The starting design is a 94-residue minibinder that rests two helices and a pair of strands against a mostly helical patch of a stress-response A/B barrel domain-containing protein from an unclassified Spirochaetota bacterium.

Target sequence: MIEHIVMWRMKDENKAENTAEMISKLRSLKDKVWVIRALRAGTDFNGGDNAYDVGLAVTLNSRADLEIYQKHPEHQRVGEFVRSVTTERAVVDFEYQG

Starting design: GLGSGLSGVNRKYLSPESEKLVEEFDVLFDEYAKEMQKTKNNKEFLKVARKHSGELKEVAEKVKKIDPNWTVEYFYMPDEDGEEVLFVYLFANQ

Predicted structure:
Amino acid sequence: MIEHIVMWRMKDENKAENTAEMISKLRSLKDKVWVIRALRAGTDFNGGDNAYDVGLAVTLNSRADLEIYQKHPEHQRVGEFVRSVTTERAVVDFEYQG
Amino acid sequence: GLGSGLSGVNRKYLSPESEKLVEEFDVLFDEYAKEMQKTKNNKEFLKVARKHSGELKEVAEKVKKIDPNWTVEYFYMPDEDGEEVLFVYLFANQ
Repeated sequence: MIEHIVMWRMKDENKAENTAEMISKLRSLKDKVWVIRALRAGTDFNGGDNAYDVGLAVTLNSRADLEIYQKHPEHQRVGEFVRSVTTERAVVDFEYQG
Repeated sequence: GLGSGLSGVNRKYLSPESEKLVEEFDVLFDEYAKEMQKTKNNKEFLKVARKHSGELKEVAEKVKKIDPNWTVEYFYMPDEDGEEVLFVYLFANQ
């Protein structure tokens, strides 16, 4: 199985409103992109010096399904909004036994 | 797609021609995205991509040619016969 983990820092402008909209849009992908086995998105609650603002974890069956996920137009649509409201993005993709 | 373009760009700097072309792309991309929501396997996904990619590419290239604030990205996936299937995305620059 594949775990796709992403975290972002938000722009300061309209941060609370944009964070809520971003999480809503990220969560909506579960019902639109068939290869998603599980999806979790949320805001950081701890706030340490190295903390990001928003996290996403997506579970997929294979590397091939990750490619479909990334190329799916609903993902790209959400990605455009995300790019407009964020300043930093970090990602890790790893395999594990389900 | 969409909105894509328009959500990340200061629209007051778009020429009427550029705005019209971006709007045309958004309409096409919305139709493409709606069909993609119905796909449930690789074959359907690639079929929908193949159906829409040429038209999306044509309009995206017109936008990029007249407005440097836009980037066109091309992605490819092989089908079961190894033939490349094109995916086209239009992004507003930072």

On the binder's first helix, F29, Y32, A33 and M36 surround target P73, while D30 forms a salt bridge with target R77 and Q37 hydrogen-bonds to target E74. From the second helix, F45 lies against target W34, I68, K71 and H72. The strands bring F75, M77, F87 and Y89 to target K71, and F91 to target R83.

All structures and effects here come from comparing computed models, and none has been measured. Each variant is judged against the parent, the best design up to that point, and mutations always refer to the binder.

Y13F+K40R+F75Y is expected to be a stronger binder than the starting design. Loop position 13 has no lasting target contact, position 40 keeps its backbone hydrogen bond to target W34, and strand position 75 still leans on target K71. These unchanged contacts do not explain the gain, but all three mutations pass into the new parent.

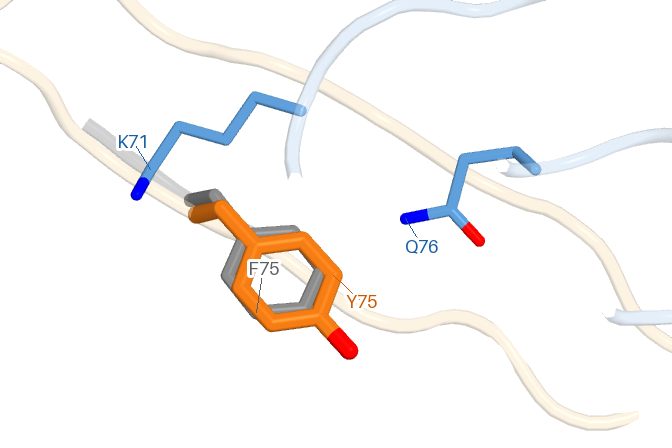
F75Y beside target K71 and Q76, with the old side chain in gray, the new one in orange and target residues in blue. In every panel, a dashed line is a polar contact in that particular model; some don't hold up in repeat predictions, and the text doesn't count them.

A33T+M77F is expected to bind much more weakly. The larger T33 reaches target E74 and R77 as well as P73, but F77 touches only target E67, where methionine also covered I68 and K71. Binder M36 also loses its backbone hydrogen bond to target H72. A rigid ring may follow this surface less well than a flexible chain.

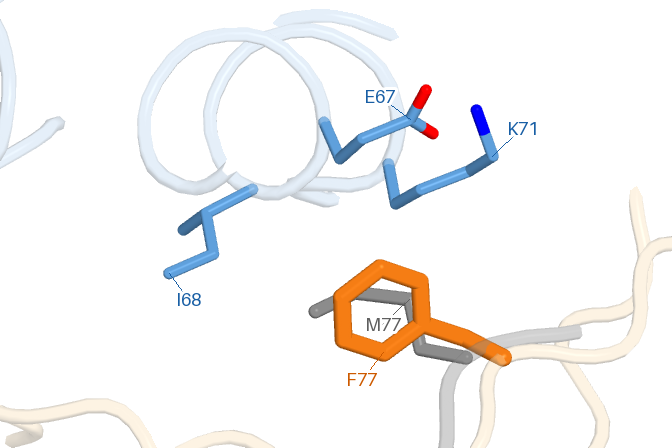
M77F with target E67, I68 and K71.

With Y32W+A33L+Y75E+M77L, a far weaker binder is expected. All four positions keep their partners, yet elsewhere the salt bridge from binder R11 to target E80 disappears, as does the M36 hydrogen bond. Extra bulk around target P73 may disturb the fit, and placing glutamate beside target K71 does not rescue the combination.

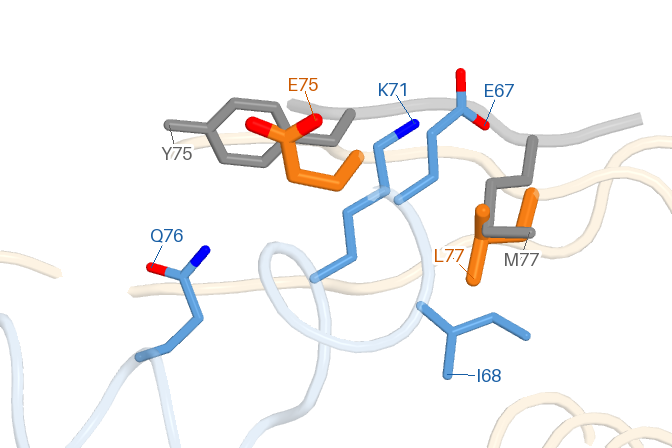
M77L and Y75E with target E67, I68, K71 and Q76.

L14A+Q37N+R40V+N42V is expected to bind more strongly and becomes the parent. The shorter N37 keeps the hydrogen bond to target E74 but leaves K32, V40 retains the backbone bond to target W34, and A14 lies off the interface. V42 puts a nonpolar side chain against target I68, a plausible benefit that cannot be separated from the rest. The M36 hydrogen bond is lost here too, so it appears dispensable.

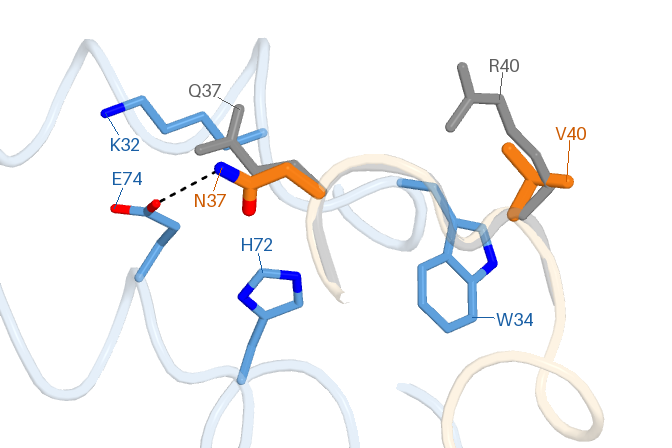
Q37N and R40V with target K32, W34, H72 and E74.

E23K+E31D leaves expected binding about the same, and the parent stays. Neither of these first-helix positions holds a steady target contact before or after, which probably explains why even a charge reversal passes unnoticed.

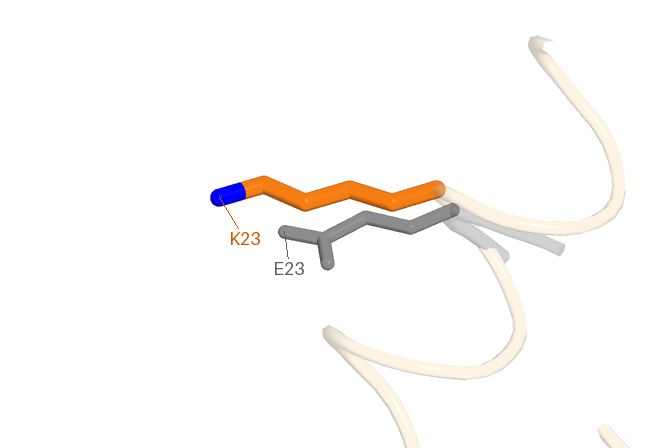
E23K, with no target residue near enough to draw.

V9F+Y76W+M77W is expected to be a weaker binder. Loop residue F9 adds target E80 to its contact with F81, and W77 spans target E67, I68 and K71, while position 76 still only grazes K71. Binder Y89, however, no longer packs against that lysine. Larger rings can touch more of the target without improving the fit.

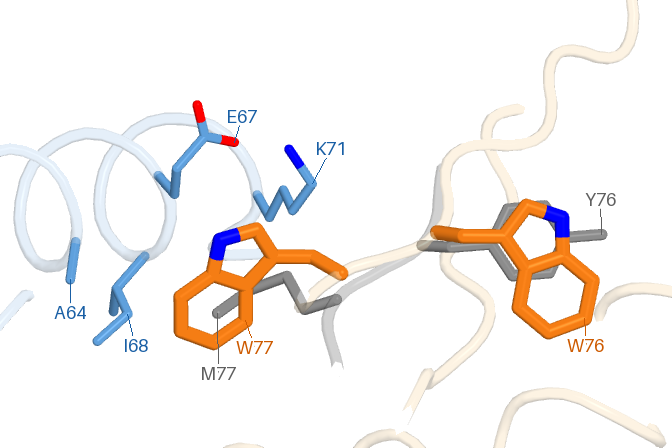
M77W and Y76W with target A64, E67, I68 and K71.

Weaker binding is also expected for G8M+V40T+Y76E. The loop residues at 8 and 40 lose their backbone hydrogen bonds to target S84 and W34, respectively, and E76 remains marginal. Glycine permits backbone shapes that methionine resists, which may account for the first loss.

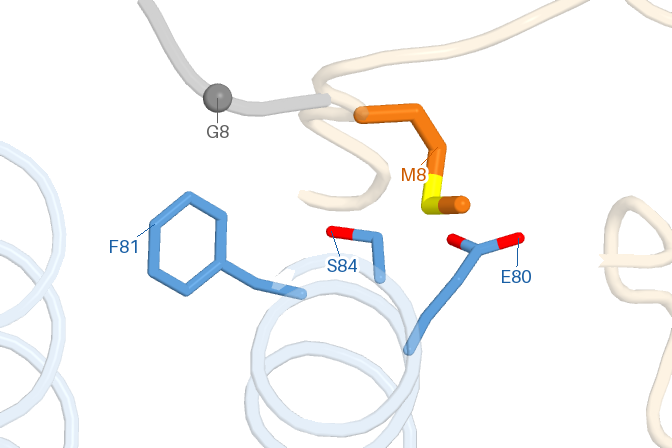
G8M near target E80, F81 and S84, with the old binder laid onto the new pose.

L6M+F45L+F87I is expected to be a much weaker binder. Where F45 fitted among four target residues, leucine only brushes W34, I68 and H72, and the V40 backbone bond goes as well. I87 still meets target K71, and position 6 had little contact to lose. The smaller side chain at 45 is the likeliest cause.

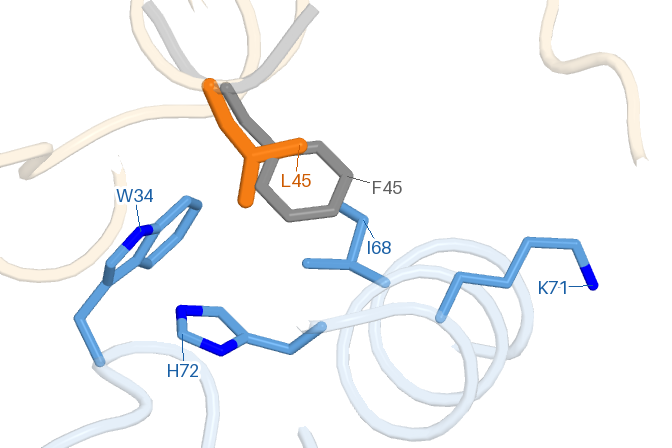
F45L with target W34, I68, K71 and H72.

For F29A+V40R+V42A, the expectation is weaker binding. A29 gives up target P73 and scarcely reaches R77, while A42 loosens the contact with target I68. Binder T39 takes over hydrogen bonding to target W34 from position 40, but F45 slips off that ring. Trimming two nonpolar side chains probably leaves the interface underfilled.

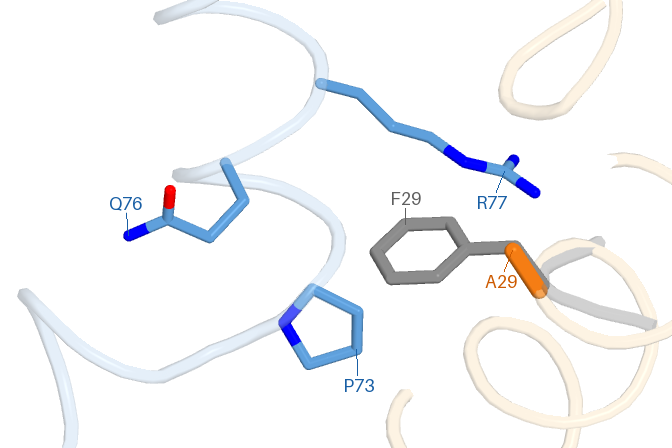
F29A with target P73, Q76 and R77.

L6E+D30R+Y89W is expected to bind far more weakly, and the binder shifts position. R30 loses the salt bridge to target R77, as might be anticipated when like charges meet. W89 abandons target K71 and Q76 for W34, V35, R37 and D65, and E6 makes no lasting contact. Either the charge reversal or the larger ring could drive the move.

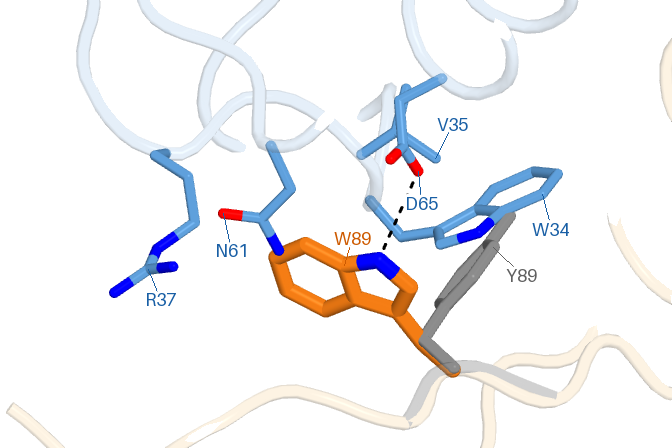
Y89W near target W34, V35, R37, N61 and D65, with the old binder laid onto the new pose.

L6N+F29Y+Q94Y is expected to bind about as well as the parent and is not kept. N6 gains hydrogen bonds to target E80 and the R77 backbone, while Y94, at the chain's end, keeps target S84 but loses R83. Y29 covers target P73 and R77 just as phenylalanine did, suggesting that either ring serves.

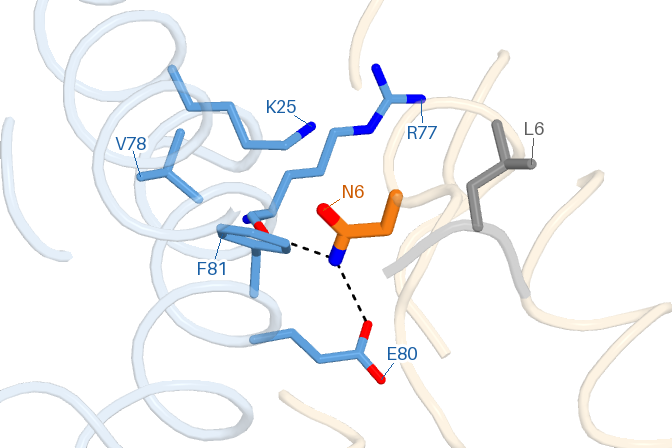
L6N near target K25, R77, V78, E80 and F81, with the old binder laid onto the new pose.

V9S+Y32I+F87Y+Y89W is expected to be a far weaker binder. No reliable arrangement of the complex emerges, so the new contacts are unknown. The replaced residues touched target F81, P73, K71 and Q76. Y89W has now appeared in two heavy losses, though never alone.

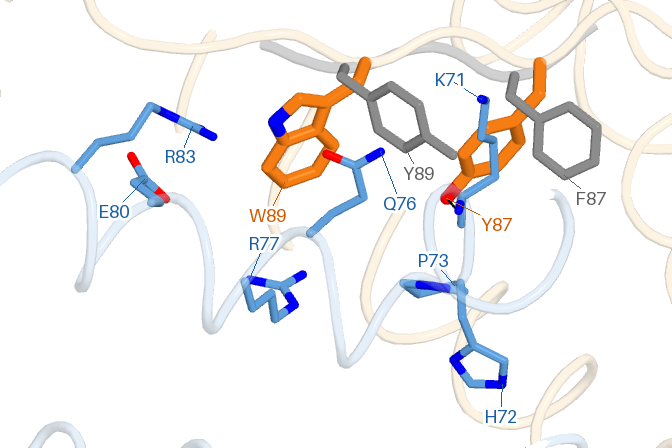
Y89W and F87Y with target K71, H72, P73, Q76, R77, E80 and R83.

A large drop in binding strength is expected from V9Y+F29T+M36V. Y9 adds target E80 and V36 adds target H72, but T29 loses target P73 and hardly meets R77. Binder V40 and F45 also let go of target W34. Shorter, branched side chains on the first helix may alter how the whole binder sits.

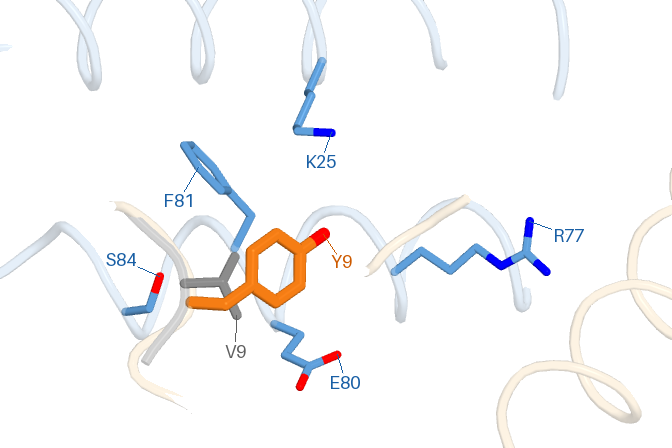
V9Y with target K25, R77, E80, F81 and S84.

F29Q+V42I+F45M is expected to bind much more weakly. Its placement is too uncertain to read contacts from. It removes both the ring on target P73 and the ring beside target W34, which seems more disruptive than the small enlargement at 42.

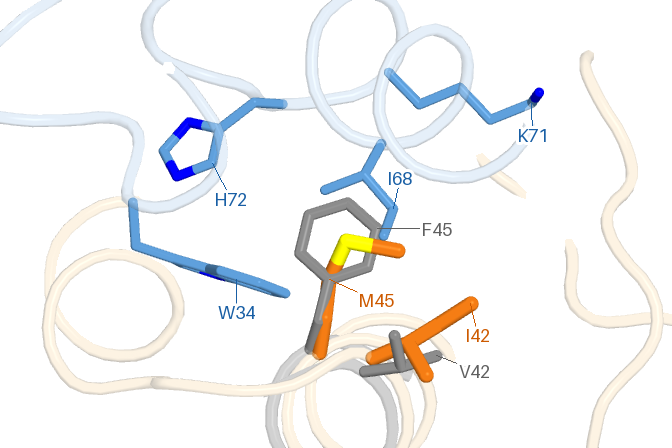
F45M and V42I with target W34, I68, K71 and H72.

With L6V+R11K+F29I, a weaker binder is expected. K11 preserves the salt bridge to target E80 and V6 stays peripheral, but I29 holds only target R77 and loses P73. Being nonpolar may not be enough at 29, where a flat ring can span both partners.

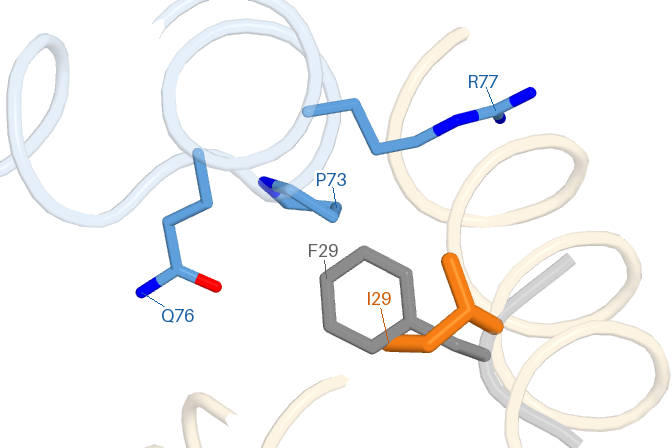
F29I with target P73, Q76 and R77.

V40R+W70F is expected to be a stronger binder, and both mutations are carried forward. R40 keeps the backbone bond to target W34, and strand position 70 gives up a faint contact with target E80. Elsewhere, binder S7 gains hydrogen bonds to target K25 and E80 and packs on R77, while R11 loses its salt bridge and Y89 leaves target K71. The benefit may come from this rearrangement rather than from direct contacts of the new side chains.

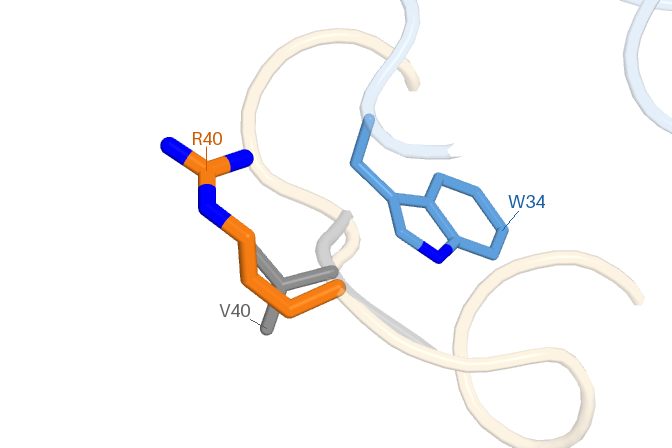
V40R beside target W34.

M36F+N37R+N41D+E73Y is expected to be a much weaker binder, and no dependable complex is predicted. In the parent, M36 rests on target P73, N37 bonds to target E74, and binder E73 pairs with target R83. Crowding the helix or removing that salt bridge could each contribute.

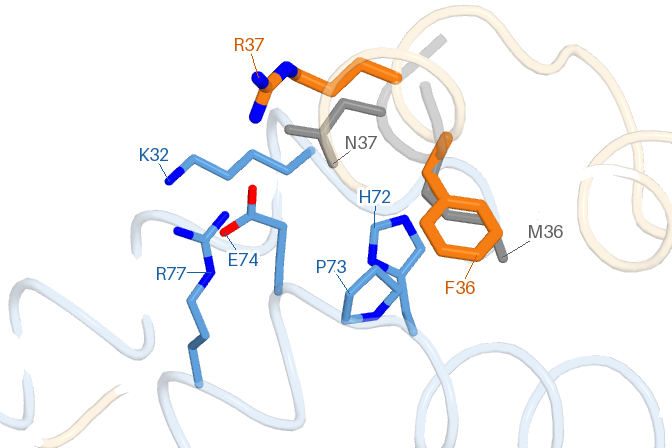
N37R and M36F near target K32, H72, P73, E74 and R77, with the variant laid onto the parent's pose.

Far weaker binding is expected for M36Y+N37Q+T39L, which also lacks a trustworthy placement. Glutamine at 37 was accommodated in the starting design, so suspicion falls on the ring at 36, beside target P73, or on replacing loop residue T39, which lay against target W34.

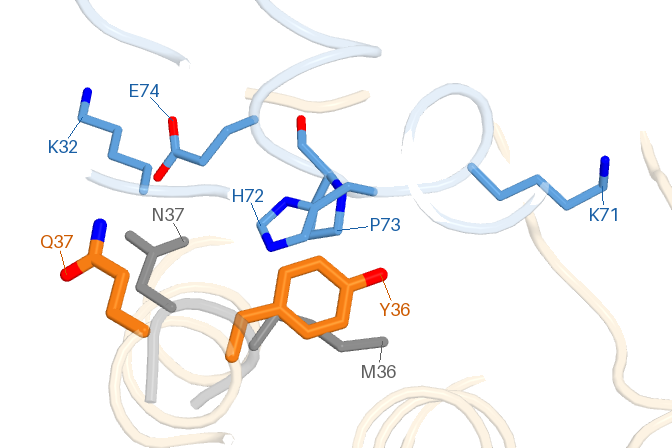
M36Y and N37Q near target K32, K71, H72, P73 and E74, with the variant laid onto the parent's pose.

The best design overall is the V40R+W70F variant, which differs from the start by Y13F+L14A+Q37N+K40R+N42V+W70F+F75Y. Its interface is confidently modelled, and it is expected to be a much stronger binder than the starting design.

Final design: GLGSGLSGVNRKFASPESEKLVEEFDVLFDEYAKEMNKTRNVKEFLKVARKHSGELKEVAEKVKKIDPNFTVEYYYMPDEDGEEVLFVYLFANQ

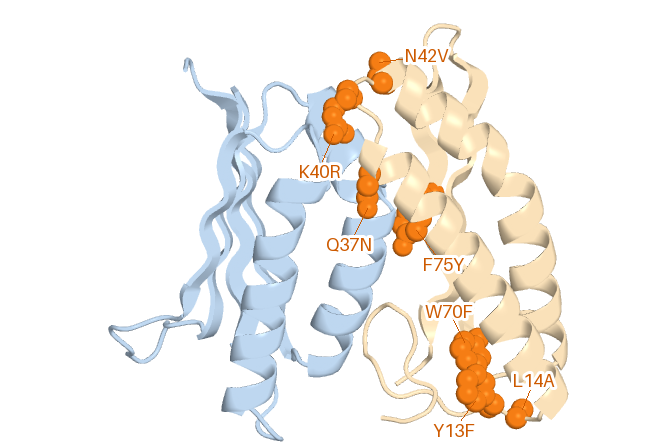
The final complex, with the target in pale blue, the binder in pale orange and side chains that differ from the start as orange spheres.

Because mutations came in groups, the preferences at single positions are inferences. The predictions favor an aromatic ring at binder position 29, across target P73 and R77, and phenylalanine at 45, among target W34, I68, K71 and H72. They favor keeping binder Y32, a small A33 and a flexible M36 around the proline, V42 against target I68, and Y75, M77 and F87 along target K71, with Y89 nearby.

Around this core, the favored design pairs binder D30 and E73 with target R77 and R83, offers a side-chain amide at 37 to target E74, and bonds to target W34 through the backbone at 40, where several side chains serve. The predictions argue against losing the rings at 29 and 45, adding bulk at 33, placing rings at 36 or 77, putting tryptophan at 89 or reversing the charge at 30.